A phenylalanine on one helix of the target, a four helix bundle protein from Cyanobacteriota, sat at the center of the binding site. Small and aliphatic residues surrounded it, with basic side chains toward one end of the patch and acidic ones toward the other. The binder was an 88-residue helical minibinder. All structures and outcomes here were predicted by a model, and none was measured.

Target sequence: MDDSLQQQSFEFALSIVRLYKKLQARQELIISPQLLRSGTRIGLLIEEAFVAPVPQQSKQIDIAKQEARETYYWLRLLQASRLADVDVTPEITQVKQLLHLIAERESPRESSGKSSSKSSSKSLTTGN

Starting binder sequence: RRLSDDDIDALTAAADRAFERLRSAAADALAAADDPSVSDDDVRRRIRRARRLPDVAQSLLLFADERSDEQYVRYLFQLGRLRRRYLQ

The two are predicted to dock like this:
């Protein structure tokens, strides 16, 4: 198990809590509760997956991916709408990295008859 | 009419205590869940206690310092581990 996913999901959850407080202080009360919920649930679900039997881990990881995609949506909405004067570029960078780590975990094992060490022609299997 | 500095300090201290209790309750429930001598009913009771504390509120986050932010996130992640035993 790659503990980088656990570590980065914890760091992201902490970043989201702090962003939530900044948004609340700037009277952003509509998106910030949604952001707090979805952003902290990513790591909650990853922690649940780590203690689950192996056949069930992929279900929790898939749900965590959905929460990460929702979090990315809220962050982009904040950025585009300028509803609050807060720079969310760091959090967007973090959630994109989480989505990348999750996608790596969903890849078929290292290869089904072919090394994927070089060509990007096999990226068709991830769909990010 | 507005909150004084003393009021804000009291709310911050209350937030610190609340989040410390949340983390401790979740850790206690996890330890009970891993202890084969603890009955399922006792584990379920401790999980309910740990889950009841978040209903106290996200609003306390507004008064929490950075250490309390970390305790809150650790608490949430511990609840994630507990969901296997209680909900699914």
């Amino acid at each position: 198990m790659d503990d980088s996913l656990q570590q980065q999901s914890f760091e992201f959850a902490l970043s989201i809590v702090r962003l939530y407080k900044k948004l609340q202080a700037r009277q952003e009360l509509i998106i910030s509760p949604q952001l707090l919920r979805s952003g902290t649930r990513i790591g909650l679900l990853i922690e649940e997956a780590f203690v689950a039997p192996v056949p069930q881990q992929s279900k929790q990881i898939d749900i965590a991916k959905q929460e990460a995609r929702e979090t990315y949506y809220w962050l982009r909405l904040l950025q585009a709408s300028r509803l609050a004067d807060v720079d969310v570029t760091p959090e967007i960078t973090q959630v994109k990295q989480l989505l990348h780590l999750i996608a790596e975990r969903e890849s078929p094992r290292e290869s089904s008859g072919k090394s994927s060490s070089k060509s990007s022609s096999k990226s068709l299997t991830t769909g990010n | 009419r507005r909150l004084s500095d003393d009021d804000i300090d009291a709310l911050t201290a209350a937030a610190d205590r609340a989040f410390e209790r949340l983390r401790s309750a979740a850790a206690d429930a996890l330890a009970a869940a891993d202890d084969p001598s603890v009955s399922d009913d006792d584990v379920r009771r401790r999980i309910r206690r740990a889950r009841r504390l978040p209903d106290v509120a996200q609003s306390l986050l507004l008064f929490a310092d950075e250490r309390s932010d970390e305790q809150y996130v650790r608490y949430l992640f511990q609840l994630g581990r507990l969901r296997r035993r209680y909900l699914q």

The binder's third helix made most of the interface, laying Val73 and Phe77 against target Phe10. Each variant was made from, and compared with, the working design, meaning the best binder up to that point.

## Variant 1: Positions 62, 72 and 77

The variant with Leu62→His, Tyr72→Trp and Phe77→Leu was predicted to bind worse than the starting design. Leu62, in the loop before helix 3, had grazed target Lys21 and Gln24. On the helix, Tyr72 had rested on target Val17, and Phe77 had spanned target Phe10, Ala13, Gly43, Leu44 and Glu47. Leucine may have underfilled the space over that glycine, but the variant had no reliable pose and no mutation was isolated.

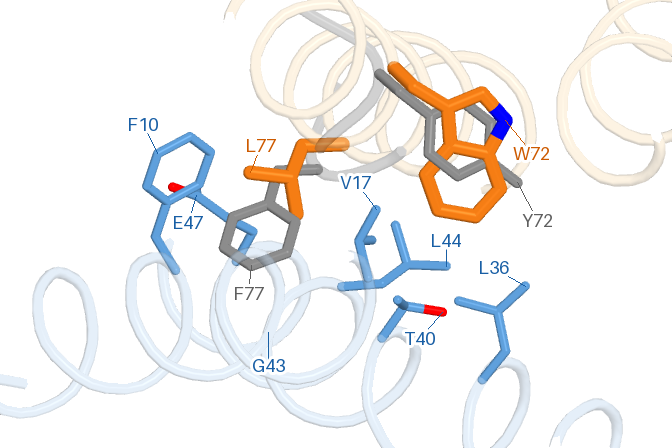
Phe77→Leu and Tyr72→Trp near target Phe10, Val17 and Leu44, with old side chains gray, new ones orange and target residues blue. In every panel, a dashed line is a polar contact in that particular model; the text follows the consensus of the predictions, so the two can differ.

## Variant 2: Positions 69 and 76

Asp69→Ser with Leu76→Glu, both on helix 3, scored far below the working design. Asp69 had formed salt bridges with target Arg18 and Lys21, while Leu76 had leaned on target Thr40. The variant could not be placed with confidence. Removing a charge beside basic residues and adding one at a packing position could each have contributed.

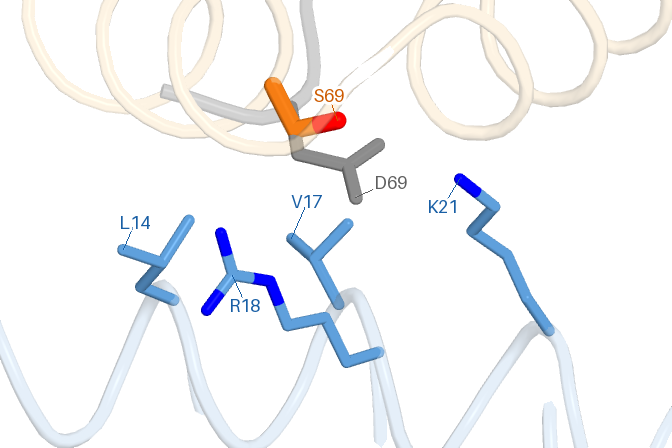
Asp69→Ser, overlaid on the earlier pose, beside target Val17, Arg18 and Lys21.

## Variant 3: Position 61

With Leu61→Val alone, the design was expected to be a weaker binder. This loop leucine had lain against target Val17 and Tyr20, its backbone hydrogen-bonded to target Lys21. No dependable pose emerged, but valine, being shorter and branched nearer the backbone, probably could not reach that nonpolar surface as well.

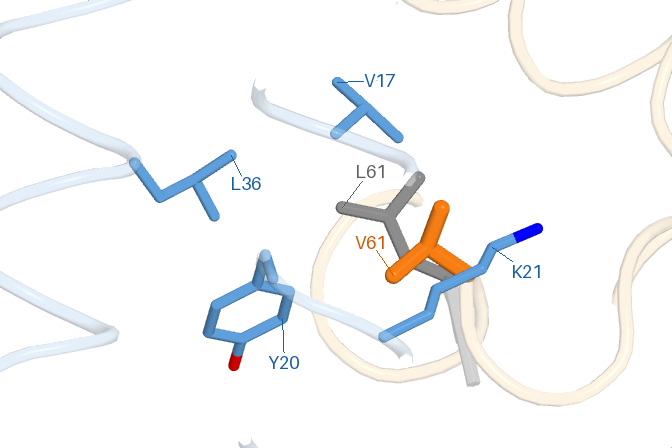
Leu61→Val beside target Val17, Tyr20, Lys21 and Leu36.

## Variant 4: Positions 65 and 69

The pairing of Asp65→Leu and Asp69→Ser was far inferior by the score. Asp65, in the loop, had only brushed target Lys21, whereas Asp69 had paired with both that lysine and target Arg18. The new binding mode was uncertain. Stripping two carboxylates from beside a basic patch plausibly reduced the electrostatic attraction.

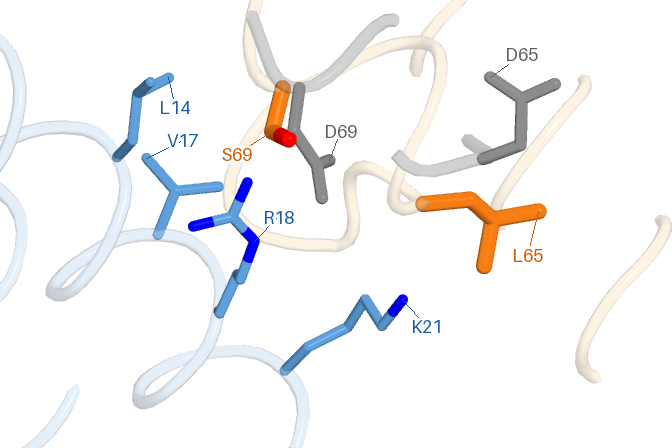
Asp69→Ser and Asp65→Leu near target Val17, Arg18 and Lys21.

## Variant 5: Positions 69 and 84

Asp69→Leu with Arg84→Tyr, toward opposite ends of helix 3, scored above the working design, and both mutations were carried forward. Leu69 gave up the aspartate's salt bridges but still lay against target Val17 and Lys21. Tyr84 kept the arginine's contact with target Glu48 and a hydrogen bond to Gln56, added packing against target Ala52 and Pro53, and hydrogen-bonded to target Gln60.

Elsewhere, binder Glu66 took up a salt bridge with target Arg18, and binder Leu61 lost its backbone hydrogen bond but reached target Leu36. Better nonpolar packing may explain the gain, although neither mutation could be credited alone. A charge at position 69 was evidently dispensable in this setting.

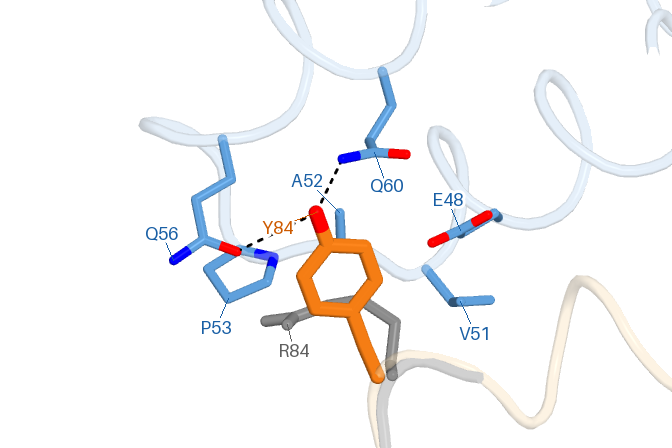
Arg84→Tyr among target Glu48, Ala52, Pro53, Gln56 and Gln60.

## Variant 6: Position 66

After Glu66→Asp, at the start of helix 3, the binder was predicted to bind far better and became the working design. Both acids formed a salt bridge with target Arg18. Around them, binder Leu62, Tyr72 and Phe77 gained contact with target Ala25, Val17 and Leu44, respectively, while some packing on target Lys21, Gln24 and Leu36 was lost.

Aspartate is one methylene shorter and often stabilizes the beginning of a helix, so it may have held the same charge pair with less flexibility. The contacts alone did not explain so large a gain.

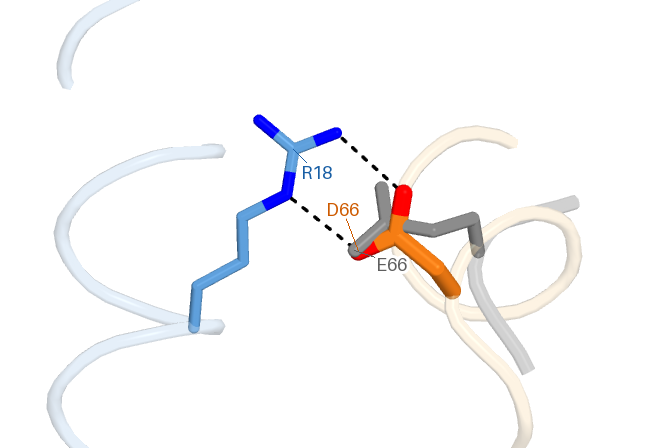
Glu66→Asp beside target Arg18.

## Variant 7: Positions 16, 51 and 64

Together, Asp16→Arg, Arg51→Ala and Ala64→Val were inferior to the working design by the score. Positions 16 and 51, on helices 1 and 2, had no lasting contact with the target before or after. In the loop, Val64 kept alanine's backbone hydrogen bond to target Lys21. The contacts therefore left the decline unexplained.

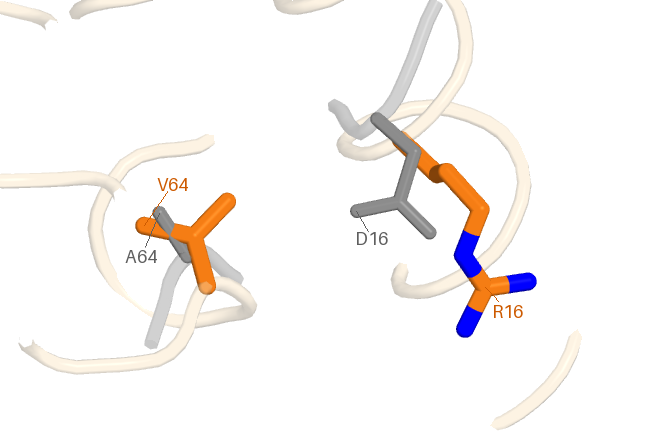
Ala64→Val and Asp16→Arg on the binder, with no target residue near enough to be drawn.

## Variant 8: Positions 62 and 65

A design with Leu62→Phe and Asp65→Leu in the loop was expected to be a much weaker binder. Leu62 had rested on target Ala25, and Asp65 had lain at the fringe of target Lys21. No trustworthy pose was found. The ring may have fitted poorly, or the lost negative charge may have mattered, as Asp65→Leu was also part of variant 4.

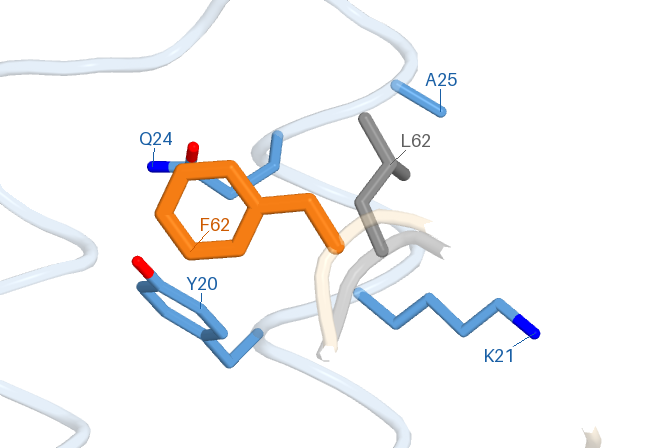
Leu62→Phe, overlaid on the earlier pose, near target Lys21, Gln24 and Ala25.

## Variant 9: Positions 61, 66 and 73

The combination of Leu61→Ala, Asp66→Pro and Val73→Ile scored far below the working design. Leu61 had covered target Val17 and Tyr20, Asp66 had paired with target Arg18, and Val73 had nestled among target Phe10, Ala13 and Leu14. Alanine shortened the first side chain, proline removed the charge of the second, and isoleucine may have crowded the space around the third. These effects could not be separated, and the pose was uncertain.

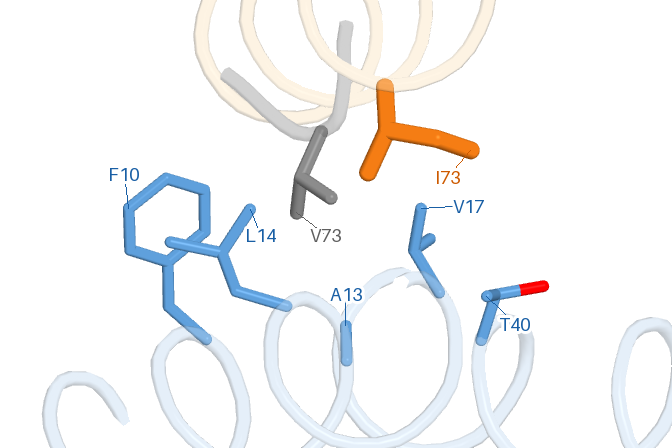
Val73→Ile against target Phe10, Ala13, Leu14 and Val17.

## Variant 10: Position 8

The single mutant Ile8→Arg was predicted to bind far worse. Neither side chain at this helix 1 position engaged the target steadily, yet the interface shifted. Binder Leu61, Glu70 and Phe77 lost contact with target Val17, Leu14 and Leu44, respectively, while contacts appeared at target Lys21, Leu36 and Thr40. A charge in place of a hydrophobic residue may have disturbed the binder's own packing.

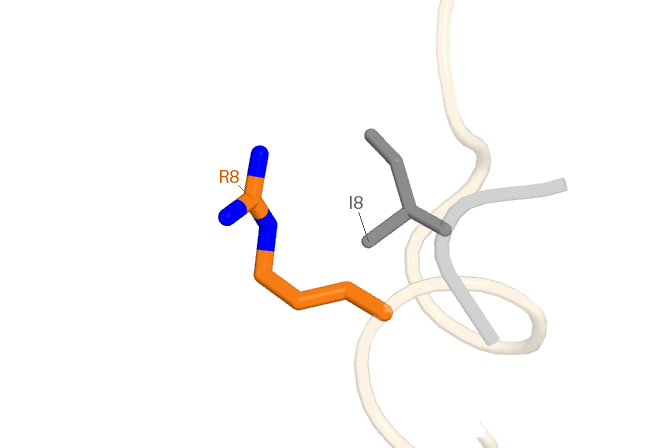
Ile8→Arg on the binder, with no target residue within drawing range.

## Variant 11: Positions 70, 74 and 81

Glu70→Gln, Arg74→Glu and Arg81→Phe, all on helix 3, gave a variant far inferior by the score. Glu70 had touched target Phe10 and Leu14, and Arg74 had also met Phe10. Arg81 had lain along target Val51 and Glu47, forming a salt bridge with the latter. The variant had no convincing pose. Phenylalanine cannot make that bridge, which was one possible cause alongside the charge reversal at position 74.

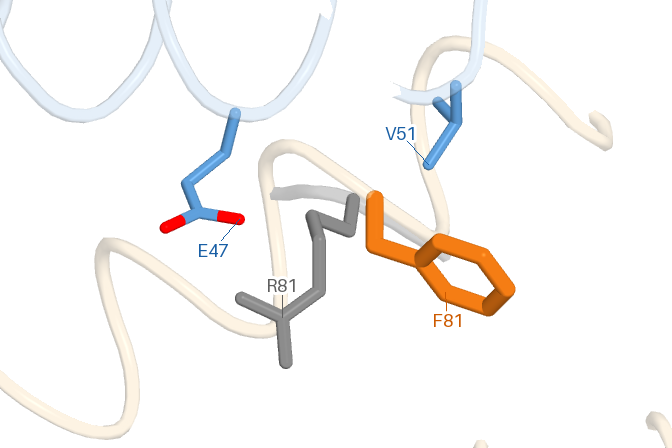
Arg81→Phe beside target Glu47 and Val51.

## Variant 12: Position 10

Ala10→Glu scored about level with the working design and was not adopted here. Neither residue made a persistent contact with the target, and this spot on helix 1 probably faced solvent, where a charge is easily accommodated.

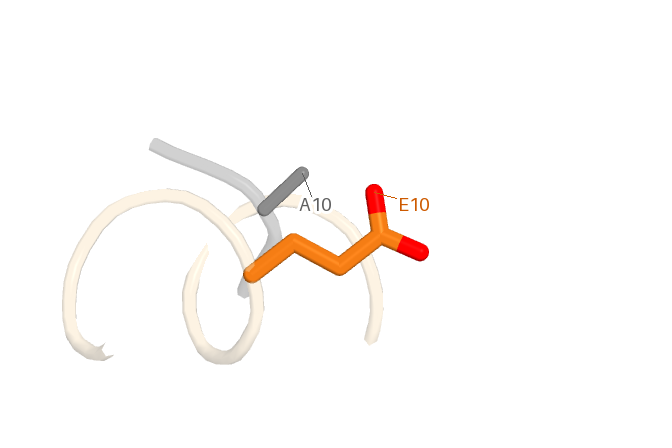
Ala10→Glu on the binder, with no target residue close enough to show.

## Variant 13: Position 53

The Leu53→Glu variant was expected to be a far weaker binder. Leu53, on helix 2, had made no stable contact with the target, and the variant could not be positioned reliably. No lost interface contact accounted for this. The leucine may instead have helped hold the binder's helices together, a role for which a carboxylate is poorly suited.

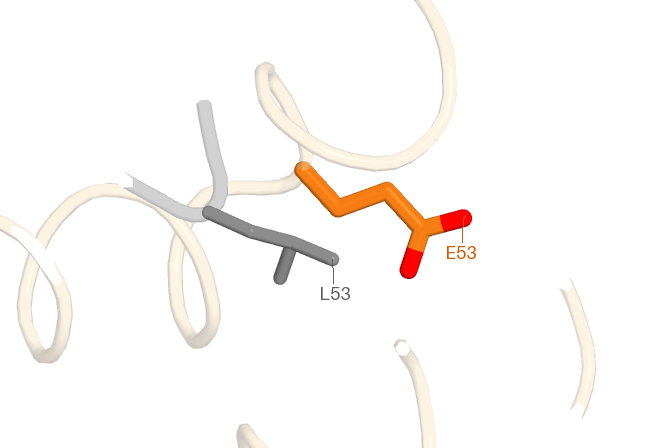
Leu53→Glu, overlaid on the earlier pose, with no target residue in range.

## Variant 14: Positions 69, 72 and 77

With Leu69→Ser, Tyr72→Lys and Phe77→Tyr, the binder was predicted to bind much worse. Leu69 and Tyr72 had both covered target Val17, and Phe77 had filled the space between target Phe10 and Leu44. Each mutation made this face of helix 3 more polar, and burying polar groups without partners is costly. That explanation remained an inference, since no pose was well supported.

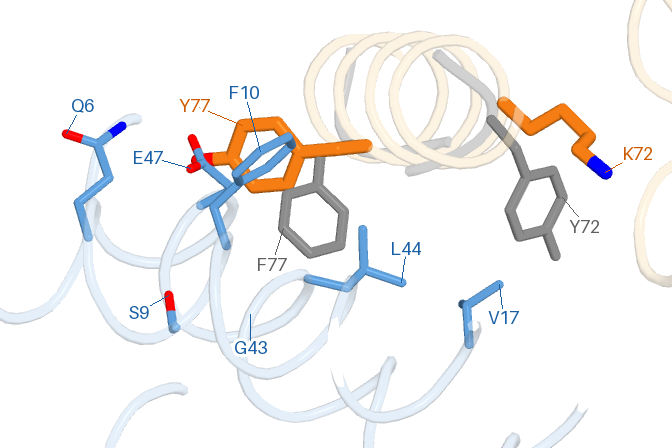
Phe77→Tyr and Tyr72→Lys, overlaid on the earlier pose, near target Phe10, Val17, Gly43 and Leu44.

## Variant 15: Positions 70 and 81

Glu70→Tyr with Arg81→Asn scored below the working design. Tyr70 preserved the glutamate's contacts with target Phe10 and Leu14. The short, neutral Asn81 lost the salt bridge to target Glu47 and only skimmed that residue and target Leu44 and Val51. Position 81 was thus the likelier cause, although it was not tested alone.

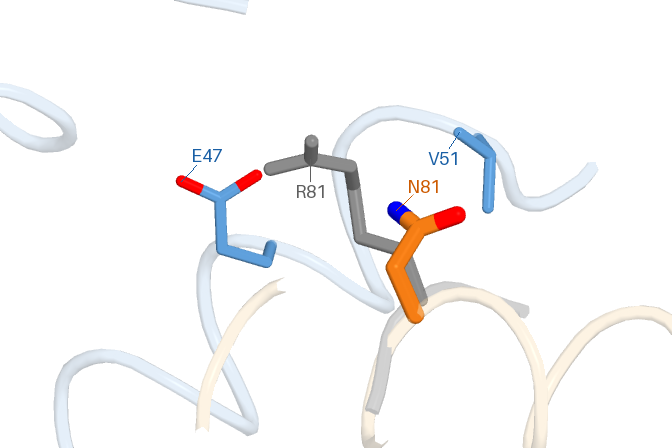
Arg81→Asn beside target Glu47 and Val51.

## Variant 16: Positions 10, 54 and 68

Together, Ala10→Glu, Pro54→Leu and Ser68→Glu were superior by the score, and all three entered the working design. None of these positions, one on each helix, held a steady contact with the target before or after. However, binder Leu62 gained packing against target Gln24, and binder Leu76 against target Thr40.

Ala10→Glu had been neutral alone, which pointed toward the other two mutations or the combination. Replacing a proline may have steadied helix 2, because proline lacks the amide hydrogen used in helical hydrogen bonds.

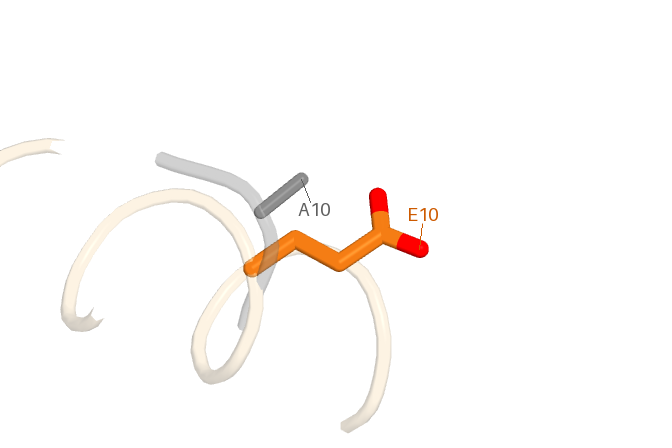
Ala10→Glu on the binder, too far from the target for any of its residues to be drawn.

## Variant 17: Positions 62, 69 and 72

The variant carrying Leu62→Trp, Leu69→Met and Tyr72→Phe was predicted to bind worse. Trp62 and Met69 kept the leucines' contacts and both added target Lys21, while Phe72 stayed on target Val17. However, binder Asp66 lost its salt bridge with target Arg18, and binder Val73 slipped off target Val17. The new side chains may have won their contacts at the expense of more useful ones nearby.

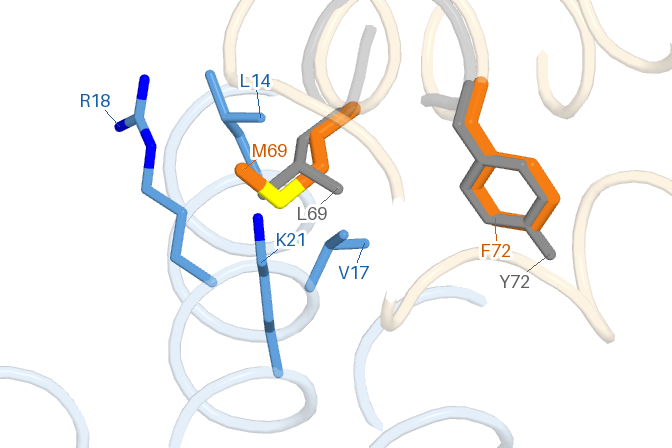
Leu69→Met and Tyr72→Phe near target Leu14, Val17, Arg18 and Lys21.

## The final design

Variant 16 was the best overall and was predicted to bind far better than the starting design. It carried Ala10→Glu, Pro54→Leu, Glu66→Asp, Ser68→Glu, Asp69→Leu and Arg84→Tyr.

Final binder sequence: RRLSDDDIDELTAAADRAFERLRSAAADALAAADDPSVSDDDVRRRIRRARRLLDVAQSLLLFADDRELEQYVRYLFQLGRLRYRYLQ

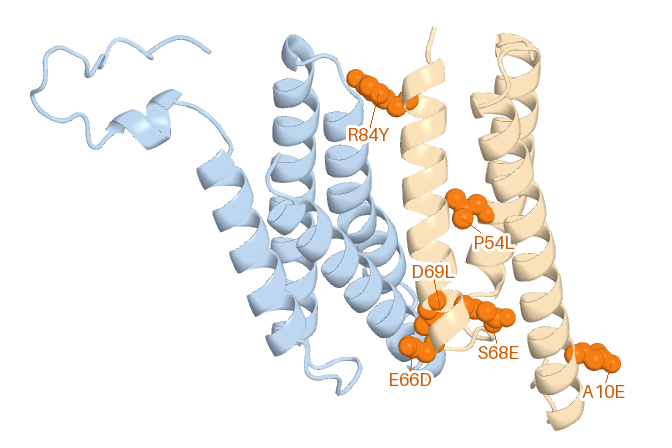
The final complex, with the target pale blue, the binder pale orange and side chains that differ from the start as orange spheres.

## What this target wanted from a binder

The predictions favored a nonpolar center. Binder Val73 and Phe77 lay on target Phe10 and Ala13, while binder Leu61, Leu69 and Tyr72 gathered around target Val17. At position 61, leucine was preferred to the shorter valine.

At the edges they favored complementary charges, with binder Asp66 facing target Arg18 and binder Arg81 facing target Glu47. Aspartate in place of glutamate at position 66 was the only gain traced to a single mutation. Binder Tyr84, against target Glu48, Val51, Ala52 and Gln60, was favored jointly with Leu69.

The predictions argued against charging binder Ile8 or Leu53, even though both lay outside the interface. Less certainly, because these mutations came in groups, they disfavored aromatic rings at binder position 62, leucine at 65, serine at 69, and the replacements tried for Phe77 and Arg81.